# Reshaping a Minibinder's Contact Surface on HlyU

The target is HlyU, a transcriptional activator from a Phyllobacteriaceae bacterium. Its site poses two chemical problems at once. One part is a short helix with greasy side chains and lysines interleaved, which asks a binder for nonpolar surface without burying the lysines' charge. The other part is a strand edge and chain end rich in arginine and exposed backbone, where polar groups need partners. The binder is a 73-residue minibinder with four helices.

Structures and binding effects alike were computed, by scoring modelled interfaces, and none were measured.

Target sequence: MSFLKKLFGLGGAAAPADEPAAETRDYKGYVIAAAPLREGAQWRLAGSVSRETDKGRQEHRFIRADVFADRADAIRFAFMKGERLVDELGENVFL

Starting binder: SPLPMSVEELDRRLERVFALAKRRGASEEVLARYAQMVRRLLGELMSEEELMRLGLSVGRSEREVRAFIRRYQ

Predicted structure:
């Protein structure tokens, strides 16, 4: 979404009425986002690991086969996945 | 066109400043103040007709742009 488009919204466009905002956590210099995907009555485990550098933003997105009835569980496991990616790969997560 | 540059170039430049500040650890309050300053400048520098054309061109609805105009002009 363009920056100008965001400016015309009320304080940074509201998320779609039915979609909660993604949750984020700082972990070892990375930002981990938990952003489960609604699939009917379930939530698919999804999120990202990102980092800002002087050369731009780096991001690794992950979408897993795991699904959960409870969104809170999908969030918790998304953070665990992101943190494990950082612990195992560090900056190589962006390769 | 009321702008000294294209809409796309303006968008890139405004976003670049926002992204740089965010990258340097600017607080949410500072980032919100930057966004608010840009909104006020758009309202000061552009007519209602120009704002409507700009807002629609970037994908906002007429209702959203009218709310913007009410607030910033």
């Amino acid at each position: 979404m363009s920056f100008l488009k965001k400016l015309f919204g009320l304080g940074g466009a509201a998320a779609p009425a039915d979609e909660p905002a993604a949750e984020t956590r700082d972990y070892k210099g990375y930002v981990i986002a938990a952003a489960p995907l609604r699939e009917g009555a379930q939530w698919r485990l999804a999120g990202s690991v990102s980092r800002e550098t002087d050369k731009g933003r780096q991001e690794h997105r992950f979408i897993r086969a795991d699904v959960f009835a409870d969104r809170a569980d999908a969030i918790r496991f998304a953070f665990m996945k992101g943190e494990r990616l950082v612990d195992e790969l560090g900056e190589n997560v962006f390769l | 066109s009321p702008l000294p540059m294209s809409v796309e170039e303006l968008d890139r430049r405004l976003e670049r400043v926002f992204a740089l500040a965010k990258r340097r650890g600017a607080s949410e309050e500072v980032l919100a103040r930057y966004a608010q300053m840009v909104r006020r400048l758009l309202g000061e520098l552009m007519s209602e007709e120009e704002l409507m054309r700009l807002g629609l061109s970037v994908g906002r609805s007429e209702r959203e742009v009218r709310a913007f105009i009410r607030r910033y002009q």

In the starting model, the binder's helices 1 and 2 enclosed the target's F3, L4 and L7, while helices 3 and 4 surrounded F8. Three polar binder residues, D11, R39 and R60, hydrogen-bonded through their side chains to the target helix's backbone. This design was the first current lead, and each mutant below was compared with the lead of its moment.

## L14D

The first substitution replaced a leucine in helix 1 of the binder with aspartate. The mutant was inferior by the score, and the lead stayed as it was. L14 had lain against the target's F3 and L4. With D14 the model could not settle on a trustworthy placement, so no new contacts can be read. A likely reason is that a negative charge is poorly suited to a spot between two greasy side chains.

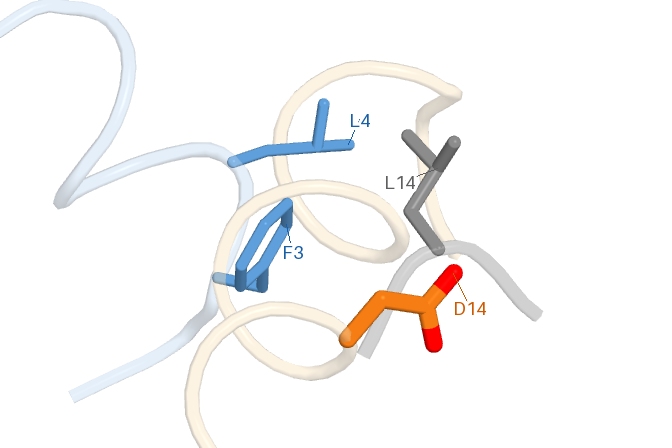
L14D, with the old side chain in gray, the new one in orange and the target's F3 and L4 in blue. In every panel, a dashed line is a polar contact in that particular model; the text goes by what most predictions agree on, which may be fewer bonds.

## E15G

Next door in helix 1, glycine replaced E15. Predicted binding was essentially unchanged, and the substitution was not kept. E15 had rested on the target's F3, whereas G15, with no side chain, only grazed it. The modelled pose also moved, and L14 lost its contact with L4. The near-tie suggests that E15's contact contributed little.

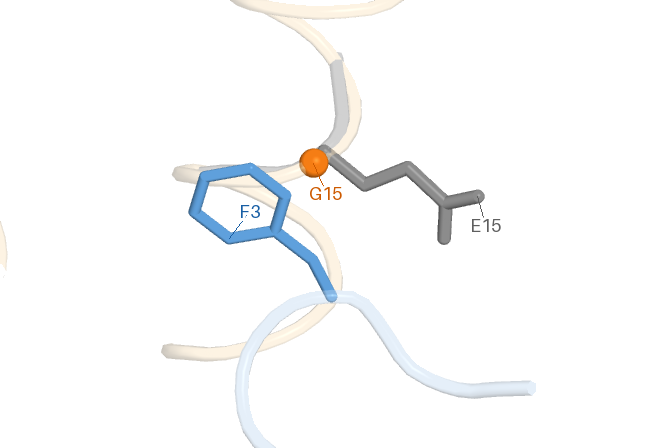
E15G beside the target's F3, with the old binder laid onto the new pose.

## V7T

Near the start of helix 1, threonine replaced V7. The calculation put this mutant level with the lead, which stayed in place. Both side chains made only slight contact with the target's L4, though the pose shifted. Exchanging a methyl for a hydroxyl probably mattered little at such a marginal contact.

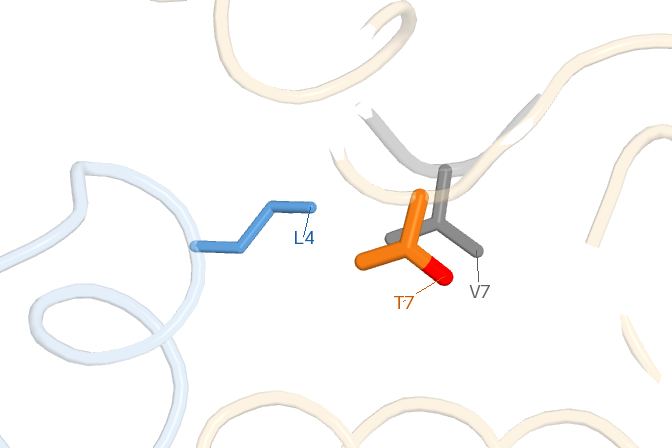
V7T near the target's L4, with the old binder laid onto the new pose.

## R39N

In helix 2, asparagine replaced R39. The change was disfavored by the calculation and dropped. R39 had lain along the target's L7 and hydrogen-bonded to its backbone. No reliable pose emerged for N39. Asparagine is polar too, but much shorter, so it probably could not do both jobs.

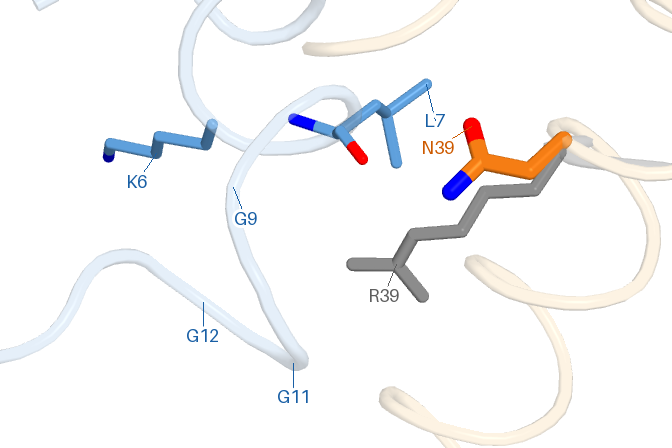
R39N near the target's K6, L7 and G9, with the variant laid onto the earlier pose.

## R71H

Close to the end of helix 4, histidine replaced R71. By the score, mutant and lead were about equal, so R71 remained. In the starting model R71 had only brushed the target's L10. H71 hydrogen-bonded to the target's E59 and lay against it, and in the shifted pose the binder's R39 and Y72 both reached L10. Those apparent gains brought no predicted improvement, and the contacts do not show why.

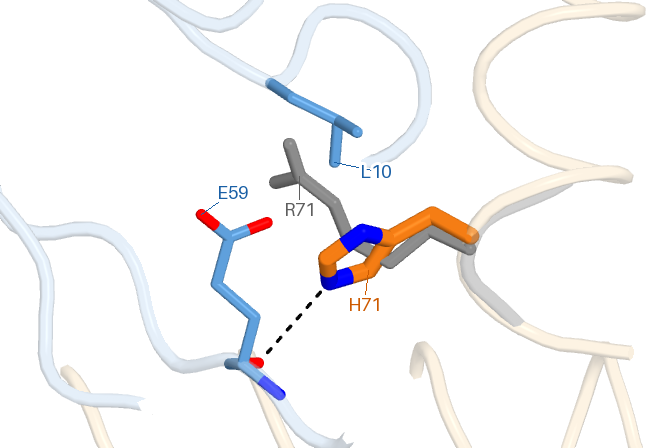
R71H with the target's L10 and E59, the old binder laid onto the new pose.

## V58L

In helix 3, leucine replaced V58. Predicted binding held steady, and valine was retained. Both side chains sat against the target's L4, K5 and F8, even though the pose moved. The likely reading is that either nonpolar side chain satisfies this greasy patch, and the extra carbon adds nothing noticeable.

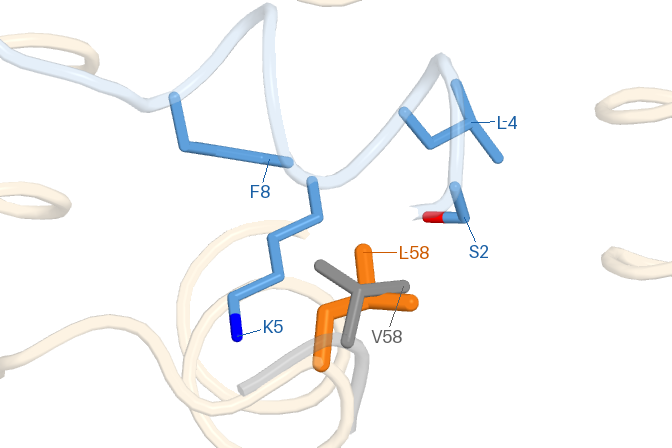
V58L against the target's L4, K5 and F8, with the old binder laid onto the new pose.

## R40I

In helix 2, isoleucine replaced R40. This mutant was superior by the score and became the current lead, so I40 was carried forward. R40 had held no lasting contact with the target. I40 settled against the target's R44, I63 and A65, and the pose shifted. In that pose the binder's E44 met A65, E64 met L10, and R70 hydrogen-bonded through its backbone to H60. A nonpolar side chain probably suits I63 and A65 better than a charged one.

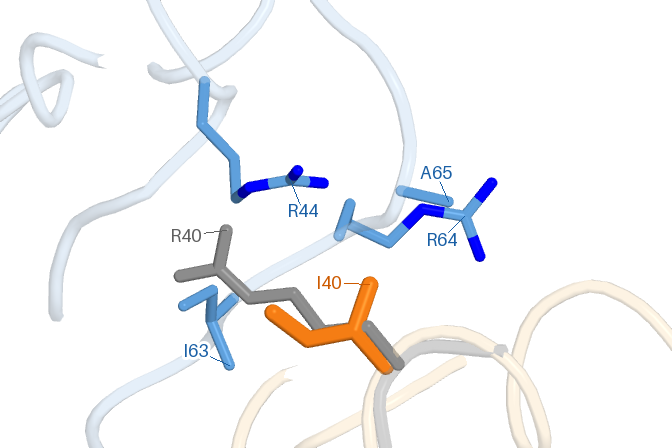
R40I with the target's R44, I63 and A65, the old binder laid onto the new pose.

## R71A

Position 71 was revisited in the new lead, this time with alanine. Predicted binding was reduced, and arginine stayed. In this pose R71 did more than it had at the start: its side chain hydrogen-bonded to the backbone of the target's R61 and covered R61 and I63. A71 kept only the backbone-to-backbone hydrogen bond with I63. Contacts from the binder's E64 and R70 disappeared as well. Alanine is probably too small to replace what the arginine side chain supplied.

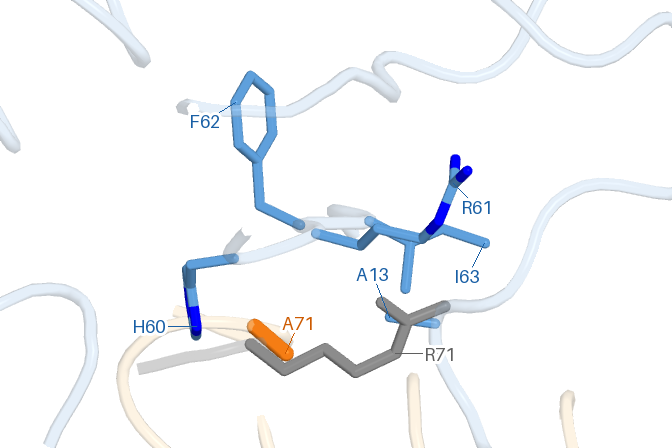
R71A beside the target's H60, R61, F62 and I63.

## I40Q

Glutamine then replaced the newly adopted I40. The mutant was inferior by the score, and I40 was kept. Q40 found no lasting partner on the target, just as R40 had not. The pose shifted, and the accompanying contacts from E44, E64 and R70 went too. Together with R40I, this result suggests that the position calls for nonpolar character, since both polar side chains ranked below isoleucine.

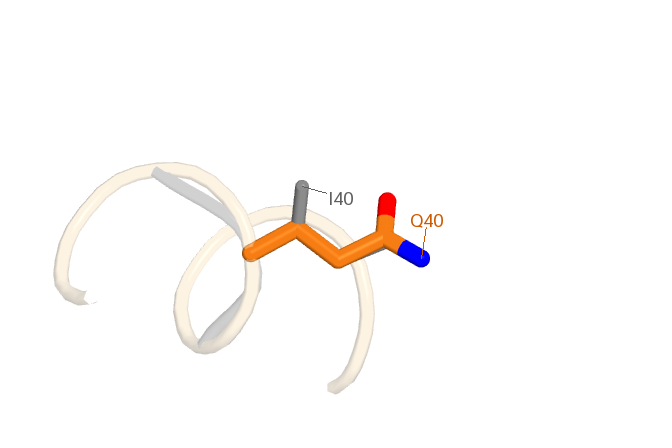
I40Q, with the old binder laid onto the new pose and no target residue near enough to be drawn.

## R60F

In the loop between helices 3 and 4, phenylalanine replaced R60. The calculation disfavored it by a wide margin, and the lead was unchanged. R60 had covered the target's K5 and F8 and hydrogen-bonded to the backbone of K5. The model found no dependable pose for F60. An aromatic ring might seem a natural match for F8, but phenylalanine's side chain cannot form the hydrogen bond that arginine made, which may be part of the cost.

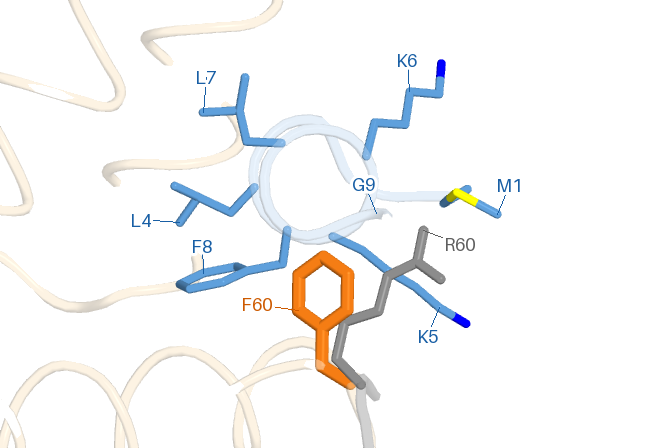
R60F near the target's L4, K5 and F8, with the variant laid onto the earlier pose.

## L14M

Helix 1 came up again, with methionine in place of L14. Predicted binding was about the same, and leucine was retained. M14 still lay against the target's F3 but lost L4. Elsewhere, Y34 let go of F3, E64 of L10 and V65 of F8. Such losses might have been expected to cost more, and the contacts do not explain the tie. Methionine is at least nonpolar, unlike the aspartate tried here earlier.

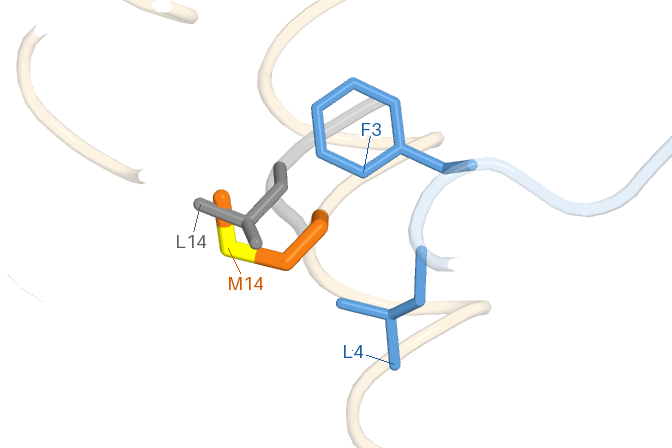
L14M against the target's F3 and L4.

## E44G

In helix 2, one turn on from I40, glycine replaced E44. This mutant was favored by the calculation and became the current lead, now carrying R40I+E44G. E44 had touched the target's A65 but also sat close to D66, another negative charge. G44 made only faint contact with A65. Relief from that repulsion probably outweighed the lost contact.

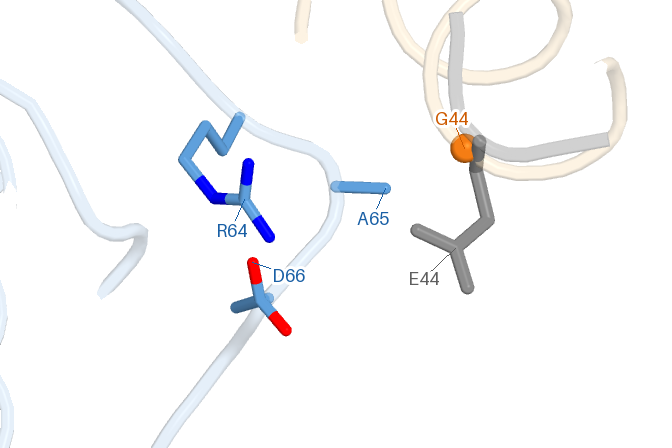
E44G near the target's R64, A65 and D66.

## A67R

In helix 4, arginine replaced A67. Predicted binding improved, and R67 joined the lead alongside I40 and G44. A67 had made only light contact with the target's L10. The side chain of R67 instead hydrogen-bonded to the backbone of L95, at the end of the target chain. The longer, polar side chain probably helped by reaching a backbone group that alanine could not.

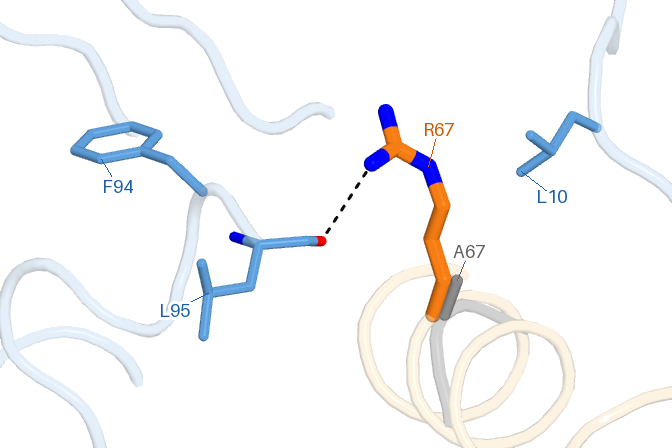
A67R with the target's L10, F94 and L95.

## E15M

Position 15 was tried once more, now with methionine. The score barely separated mutant from lead, and E15 stayed. Both side chains rested on the target's F3. Methionine offers more nonpolar character, yet, as with glycine earlier, the predicted effect was negligible, so this contact seems to carry little weight.

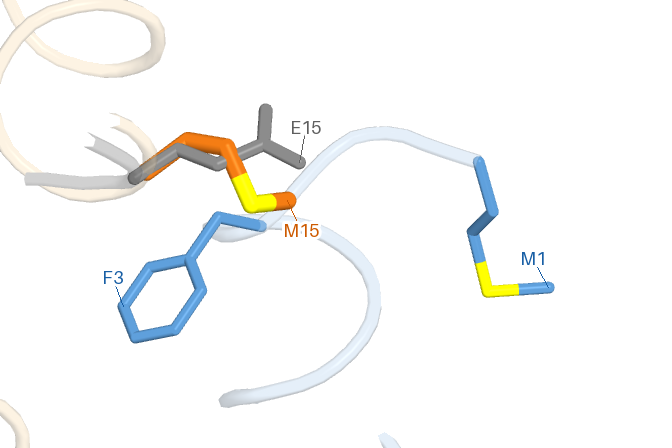
E15M beside the target's M1 and F3.

## Q36G

In helix 2, glycine replaced Q36. The mutant was far inferior by the score and was not adopted. Q36 had only skimmed the target's I63, and G36 lost even that. In helix 4, R70 gave up its backbone hydrogen bond to H60 and its contact with L89. These changes point the right way, but they do not fully explain so large a drop.

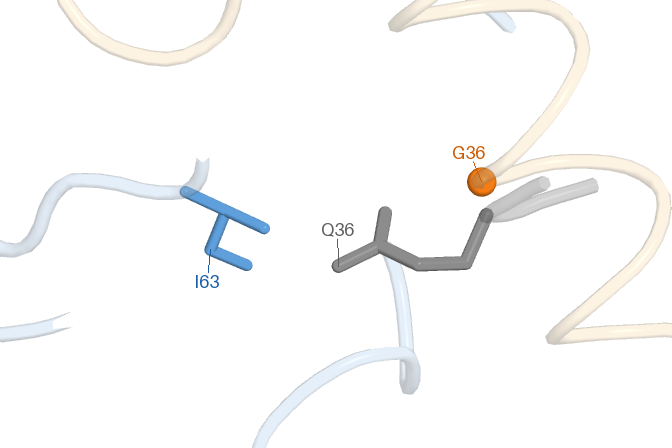
Q36G near the target's I63.

## R71D

Finally, aspartate replaced R71. Predicted binding fell sharply, and arginine was kept. D71 preserved the backbone-to-backbone hydrogen bond with the target's I63 and gained one to H60, but its side chain no longer covered I63. R70 also exchanged its backbone hydrogen bond to H60 for side-by-side contact with that residue. As with alanine, the shorter side chain probably gave up useful coverage, though this alone may not account for the size of the loss.

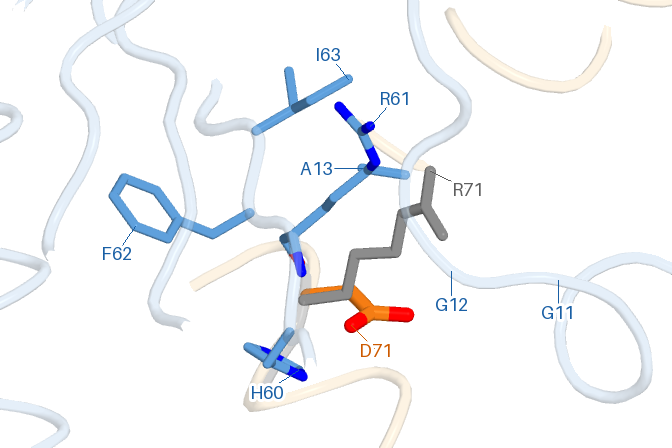
R71D near the target's H60, R61, F62 and I63.

## The final design

The overall best was the start plus R40I+E44G+A67R. It was far superior to the start by the score, and its modelled interface was confident.

Final binder: SPLPMSVEELDRRLERVFALAKRRGASEEVLARYAQMVRILLGGLMSEEELMRLGLSVGRSEREVRRFIRRYQ

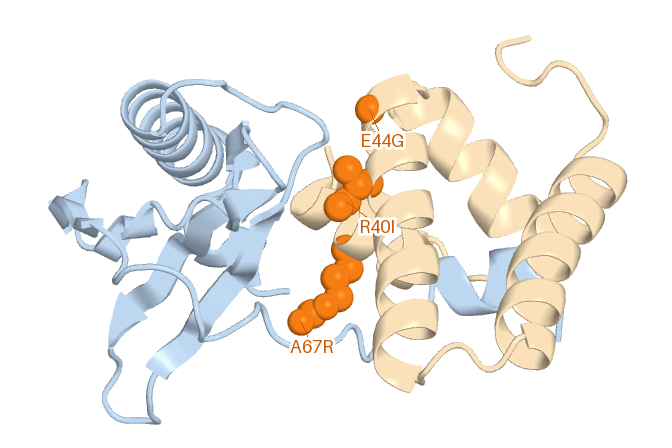
The whole final complex, with the target in pale blue, the binder in pale orange and the changed side chains as orange spheres.

## What this target wants from a binder

For the target's greasy helix, the predictions favor nonpolar side chains at binder positions 14 and 58. Leucine and methionine scored alike at 14, as did valine and leucine at 58, while aspartate at 14 was disfavored. L51, L54, V65 and F68 gather around F8 in the final model, and D11 hydrogen-bonds to the backbone of F3 and L4, but none of these was tested by substitution. Positions 7 and 15 appear tolerant of the changes tried.

Long, polar side chains are favored where they reach backbone: arginine at 39 for L7, at 60 for K5 and at 67 for L95. Asparagine at 39 and phenylalanine at 60 were poor replacements.

Along the strand edge, position 40 calls for a nonpolar side chain facing I63 and A65. Position 44 is better without a negative charge near D66. Arginine at 71 is worth keeping in the improved pose, where alanine and aspartate both lost ground; histidine tied with it only in the starting design. Glycine at 36 is best avoided, although the reason remains unclear.